Mutating a minibinder against a Xylariales DUF7053 protein

The starting design was a 71-residue minibinder that rested two helices and their connecting loop against a DUF7053 domain-containing protein from Xylariales.

Target: MPVETTISTPLPAGVRPASVISLLHNHETYIRVTCPQLISYHRVSSSSSSSSITNVTDRRPTGQTTYKLTLTNRAEGVDSEVDGKAPTGAMLIRTRWRVRADDPGFLREDVEIESNMITRKMVKSNIERGHPEYHRSFLEEAAATNRA

Starting design: SEEEAEEIIREMLRELVALLEAFANGETNDALAHGSSSNPDESPEDYKLSILREFLEFMPEDIEELIEEQQ

The two are predicted to dock like this:
Amino acid sequence: MPVETTISTPLPAGVRPASVISLLHNHETYIRVTCPQLISYHRVSSSSSSSSITNVTDRRPTGQTTYKLTLTNRAEGVDSEVDGKAPTGAMLIRTRWRVRADDPGFLREDVEIESNMITRKMVKSNIERGHPEYHRSFLEEAAATNRA
Amino acid sequence: SEEEAEEIIREMLRELVALLEAFANGETNDALAHGSSSNPDESPEDYKLSILREFLEFMPEDIEELIEEQQ
């Protein structure tokens, strides 16, 4: 049974939903923001301008790890799928990023984790701990592009 | 049932053994780091220990759930 979690961050004043969506549609920006220990990435497939498959290589104290990242643009965000390998076996993380224009607006990430019994709890905890900072990074970049 | 409880325990142990074997074999694939930052100054050994400690933190929760189901 997959485990799920949700991370939601209010949009700061003056940040337009369209600006955040545009950044999420930039797959290179997505990779840089969500992988702060990035070594390299290699695009392996692009089925359209709105969809890509990329091998992403990340630095760890034990060396390097590479995972497959699939990004699919949506009208109000992006869907991501991380296909990786934990030491305990295969791991699949599905994420729906959405920008909501409610009052107040917010950036929402709905995450689904498929992995082994203990591992999925660890990954969930790590995502809940780390992903709010990724939200802040997207929103800070969006605010910077809006300044005139 | 008792057979279901035994299978859950075996699954937890199988997962732990897989983690220990990966560390012993020097495997660097670590999807556990997705969503978190690492300390670039941390030794490989300290990093492995921190992952193992976190892993062991979650095992008691599953054991407690199993005990409650047996009652």
């Amino acid at each position: 049974m997959p485990v799920e979690t949700t991370i939601s961050t209010p949009l700061p004043a003056g940040v337009r939903p369209a600006s955040v969506i545009s950044l999420l549609h930039n797959h290179e920006t997505y990779i840089r923001v969500t992988c702060p220990q990035l070594i390299s990435y290699h695009r392996v497939s692009s089925s359209s301008s709105s969809s890509s498959i990329t091998n992403v290589t990340d630095r760890r104290p034990t060396g390097q790890t590479t995972y497959k990242l699939t990004l699919t643009n949506r009208a109000e965000g992006v869907d991501s799928e991380v296909d990786g390998k934990a030491p305990t076996g295969a791991m699949l993380i599905r994420t729906r990023w959405r920008v909501r224009a409610d009052d107040p607006g917010f950036l929402r990430e709905d995450v689904e984790i498929e992995s082994n019994m203990i591992t999925r709890k660890m990954v969930k905890s790590n995502i809940e701990r780390g992903h709010p900072e990724y939200h802040r990074s997207f929103l800070e970049e969006a605010a910077a592009t809006n300044r005139a | 049932s008792e057979e279901e409880a035994e299978e859950i325990i075996r699954e937890m142990l199988r997962e732990l053994v897989a983690l220990l074997e990966a560390f012993a074999n020097g495997e660097t694939n670590d999807a556990l780091a997705h969503g978190s930052s690492s300390n670039p100054d941390e030794s490989p050994e300290d990093y492995k220990l921190s992952i193992l400690r976190e892993f062991l933190e979650f095992m008691p929760e599953d054991i407690e759930e199993l005990i409650e189901e047996q009652q």

All structures and effects on binding were computed rather than measured. In the binder's first helix, E15 hydrogen-bonded to the backbone of target M117, I118 and T119. The loop laid A31 and H34 against the target's strands, while the second helix set F55 and F58 against target M122.

The first mutant, E11M/S38Q/F58Y, came out level with the start in the prediction. M11 kept the contact with target M117, Q38 reached target P61, and Y58 held target K121 and M122 but lost S125. The mutations were not kept.

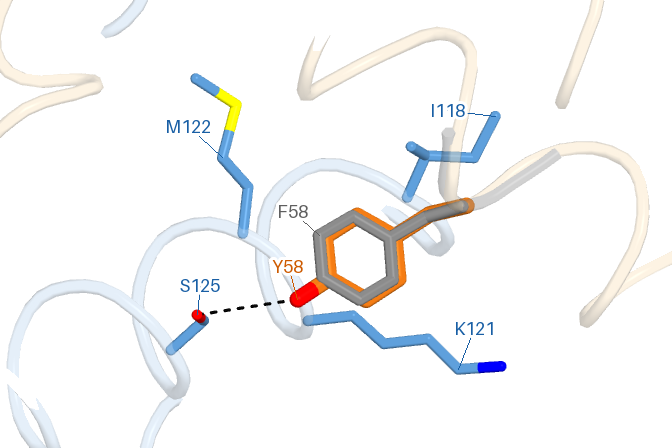
F58Y is shown with the old side chain gray, the new one orange, and target I118, K121, M122 and S125 blue. Here and below, any dashes link polar atoms that lie close in one sampled model; the text follows the consensus of the predictions, so the two can differ.

With E15T/T28L/E65Q, the modelled interaction got far weaker. The binder could not be placed reliably. Threonine is probably too short to reproduce E15's hydrogen bonds, and leucine lacks T28's hydroxyl, but their effects could not be separated.

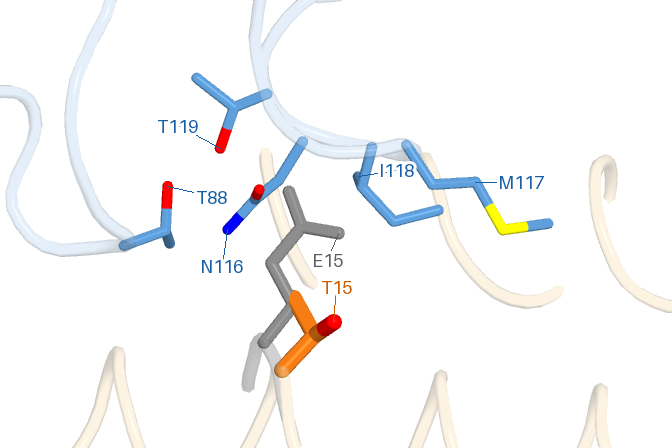
E15T is overlaid on the earlier pose beside target T88 and N116 through T119.

N29S/A31G/H34W fell far behind in the prediction, leaving the binding arrangement uncertain. Glycine removed the methyl group near target K85, A86 and M91, and tryptophan may have been too bulky for the space by target V82 and I93.

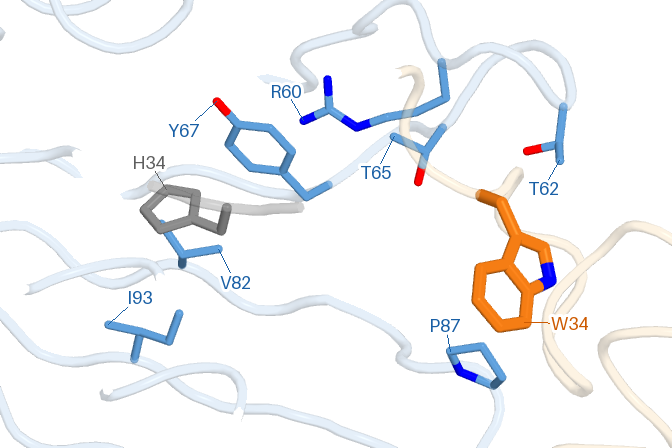
H34W is laid onto the earlier pose near target Y67, V82 and I93.

T28S/D30S/H34Y left the modelled interaction about the same. Y34 added target Y67 and I127 to histidine's contacts, while S28 lost the hydrogen bond to the backbone of target Q64. Gain and loss may have cancelled, and the start remained the running best.

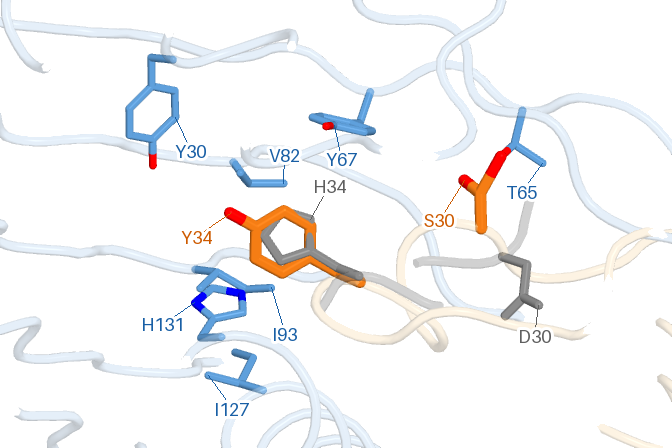
H34Y and D30S appear with target T65, Y67, V82, I93 and I127.

The prediction was also essentially unchanged for K48N/F55Y/D62L, which was set aside. Y55 kept its packing and hydrogen-bonded to target T119, whereas N48 drew away from target T62. L62 exchanged a salt bridge with target K121 for contact with target I118.

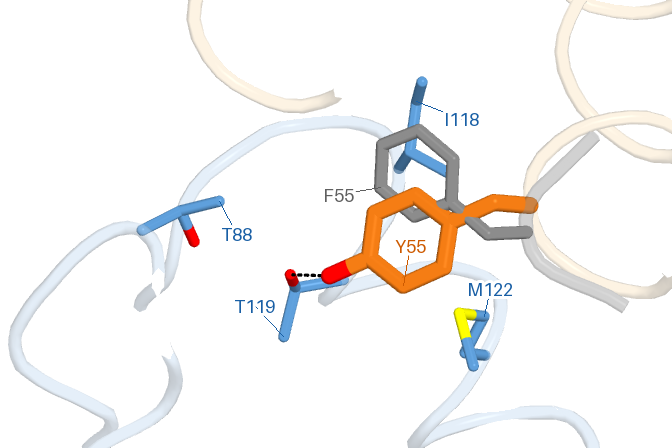
F55Y is shown among target T88, I118, T119 and M122.

K48L/E54A/F55D came out far behind in the prediction and gave no dependable structure. It removed E54's salt bridge to target R129 and put a charge where F55 had covered target I118 and M122. Burying a carboxylate against those nonpolar groups would probably be costly.

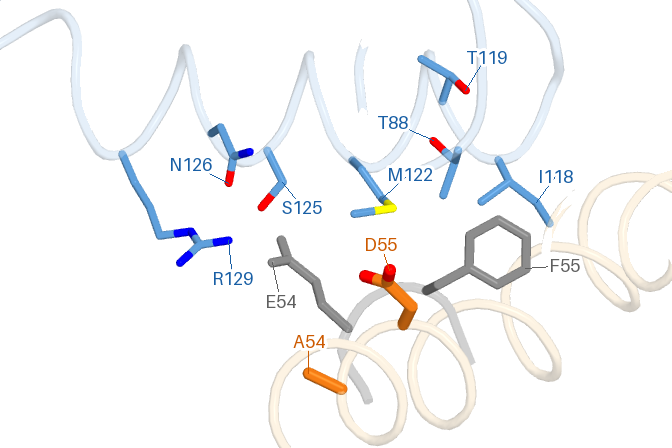
F55D and E54A appear with target I118, M122, N126 and R129.

For E15D/Y47L/F58V, the modelled interaction weakened sharply, and no clear placement emerged. All three side chains shrank. Aspartate kept E15's charge but perhaps could not reach the target backbone, while the other mutations removed rings that had rested on target P61 and M122.

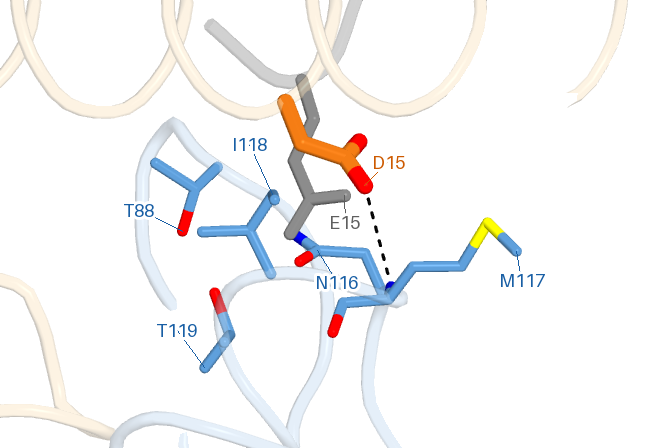
E15D is shown beside target T88 and N116 through T119.

H34L/M59G likewise landed far behind in the prediction, without a trustworthy complex. Leucine replaced the ring against target V82 and I93. Glycine removed the side chain touching target I118 and may also have loosened the binder's second helix.

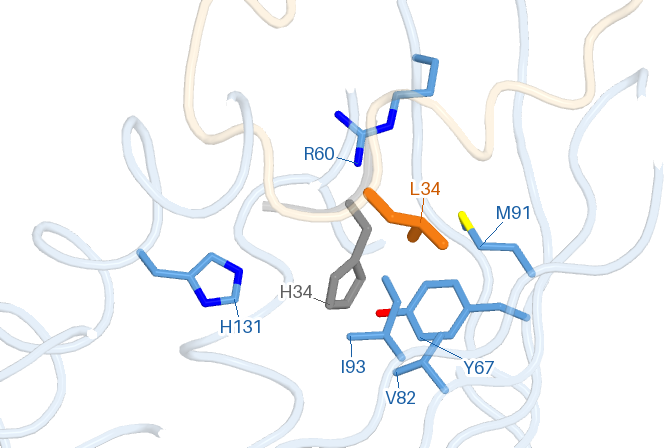
H34L appears near target Y67, V82, M91 and I93.

L32F/G35L/F55L made the modelled interaction much weaker and its geometry uncertain. L32 had fitted among target A86, P87, T119 and M122, and G35 had shared a backbone hydrogen bond with target G130. Larger side chains plausibly crowded this close approach, although losing the F55 ring could also have mattered.

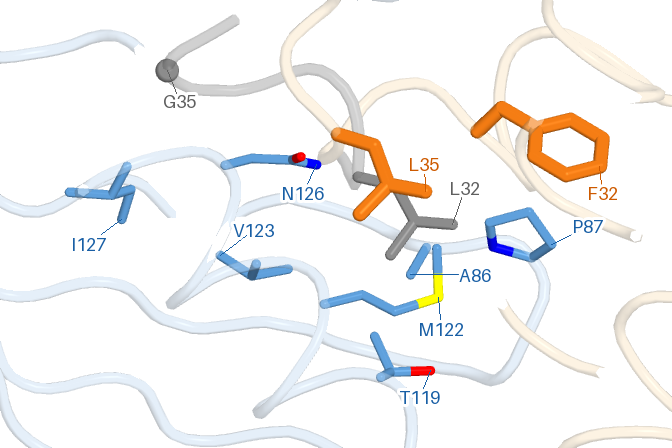
L32F and G35L are superimposed on the earlier pose with target A86, P87, M122 and N126.

H34Y/E54Q came out ahead in the prediction and became the running best. Y34 added target Y67 to its contacts with V82 and I93. Q54 traded the salt bridge with target R129 for a hydrogen bond to target N126. H34Y had earlier been part of a tie, so its value may have depended on the accompanying mutations.

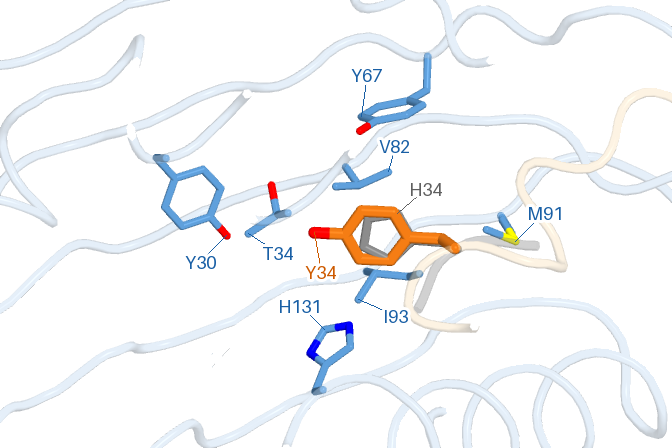
H34Y is shown with target Y67, V82, M91 and I93.

On that background, T28S/A31L/D62E strengthened the modelled interaction and was carried forward. L31 retained a backbone hydrogen bond to target K85 and reached target T65, Y67, G84 and M91, apparently filling space that alanine had left empty. S28 hydrogen-bonded to target Q64 and T65. The longer E62 kept the salt bridge with target K121 while adding packing against target M117 and I118.

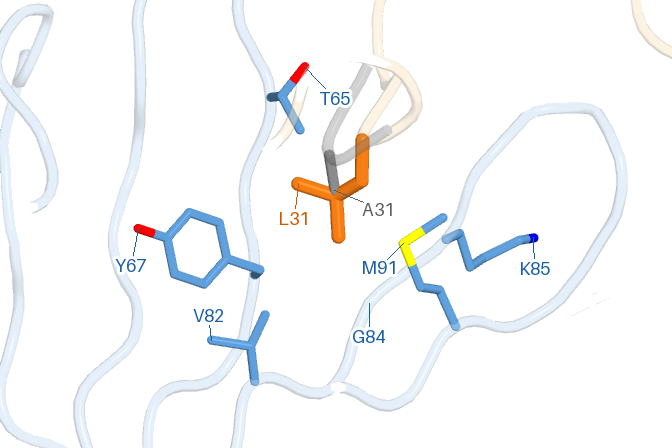
A31L appears among target T65, Y67, G84, K85 and M91.

S36R/S37P/S38I moved ahead in the prediction and became the new running best. Where two serines had only grazed the surface, P37 met target R129 and G130, and I38 met target P36 and Q37. This added packing may have outweighed any repulsion between binder R36 and nearby target R129.

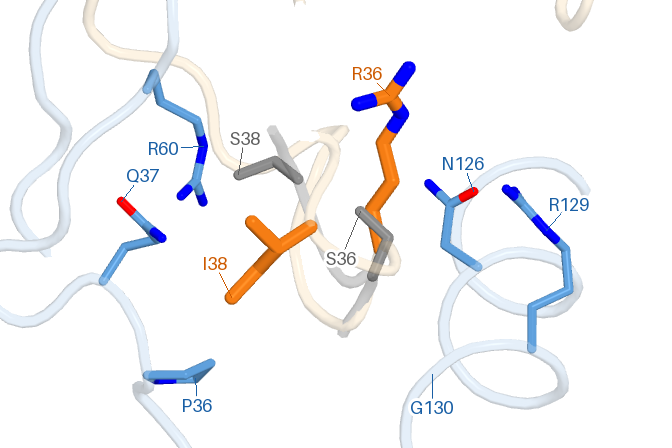
S36R and S38I are shown with target P36, Q37, N126 and R129.

P40V/R53E/F58L tied with the running best in the prediction and was not kept. Binder positions 40 and 53 had no consistent target contact before or after. L58 held target K121 and M122 and exchanged S125 for I118, suggesting that an aromatic ring was not essential there.

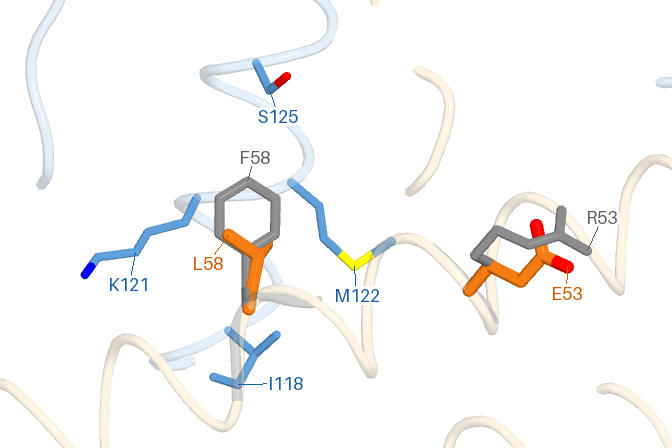
F58L and R53E appear with target I118, K121, M122 and S125.

The modelled interaction got far weaker with S28T/R36V/F55A. V36 still touched target N126, and T28 hydrogen-bonded to target Q64, but A55 no longer reached target I118. A gap left by the missing ring was a plausible cause.

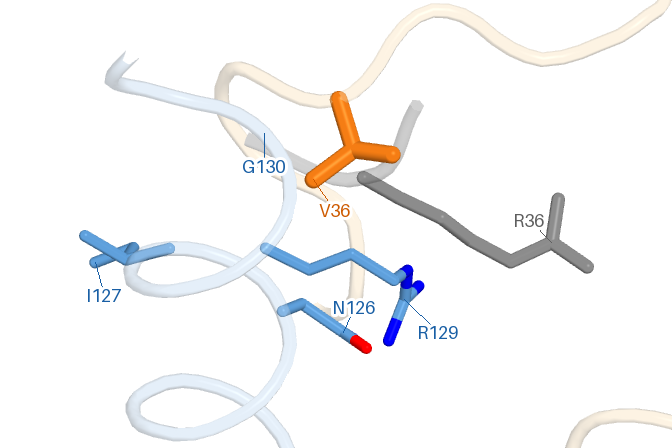
R36V is shown beside target N126, I127, R129 and G130.

L31P/Y34H/R36S dropped far behind in the prediction. Proline, which has no backbone NH, lost the hydrogen bond to target K85 and shifted to target A86 and P87. H34 gave up target Y67 and I127. A new hydrogen bond from S36 to target N126 apparently could not compensate.

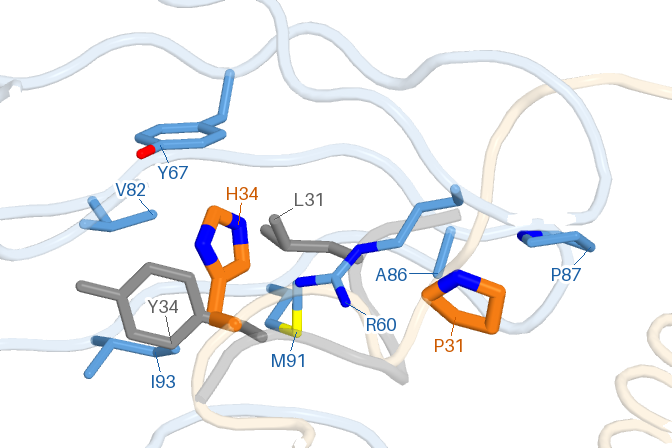
Y34H and L31P appear with target Y67, V82, A86, P87 and I93.

E42M/F55A made the modelled interaction much weaker. Binder position 42 only brushed target P61 in either form, while A55 again lost target I118. With two mutants sharing this loss, a large side chain at position 55 seemed important.

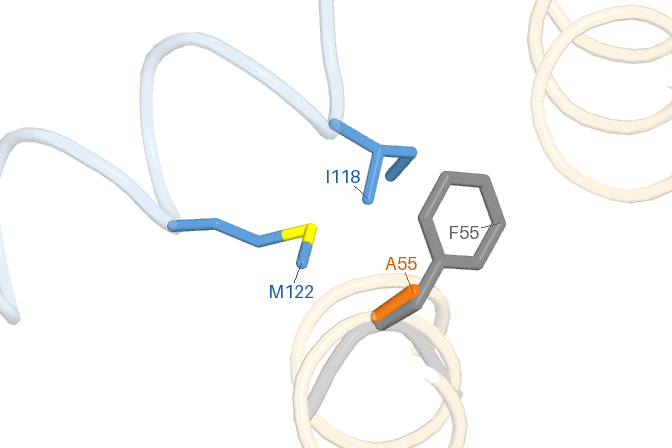
F55A is shown against target I118 and M122.

The best design overall carried T28S/A31L/H34Y/S36R/S37P/S38I/E54Q/D62E. It came out far ahead of the start in the prediction, with a confidently modelled interface.

Final design: SEEEAEEIIREMLRELVALLEAFANGESNDLLAYGRPINPDESPEDYKLSILRQFLEFMPEEIEELIEEQQ

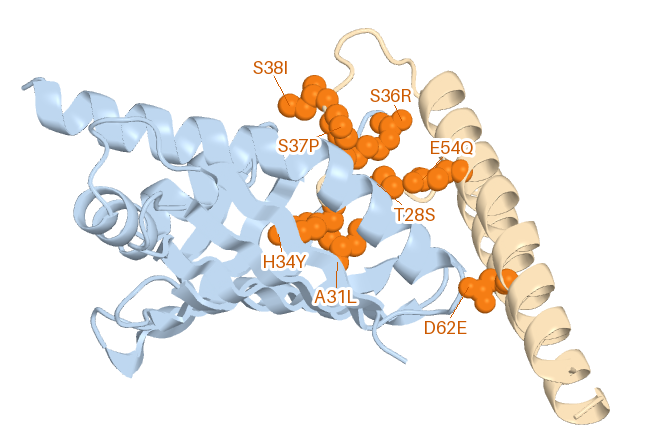
The final complex shows the target in pale blue and the binder in pale orange, with side chains that differ from the start as orange spheres.

Against this target, the predictions favored a binder that gripped both the helix beginning at target I118 and the neighboring strands, although combined mutations left each position's role an inference. At the helix, they favored glutamate at binder position 15 to reach the target backbone, and phenylalanine or tyrosine at 55 to cover target I118 and M122. These were supported by a sizeable hydrophobic residue at 58, glutamine at 54 facing target N126, and glutamate at 62 paired with target K121. On the strands, they favored leucine at binder position 31 and tyrosine at 34 around target Y67 and V82, with P37 and I38 extending the loop's packing.

The mutations to avoid, judging by the combinations predicted to bind more weakly, were shorter side chains at binder position 15, alanine or aspartate at 55, glycine or proline at 31, leucine or tryptophan at 34, glycine at 59, and added bulk at 32 and 35.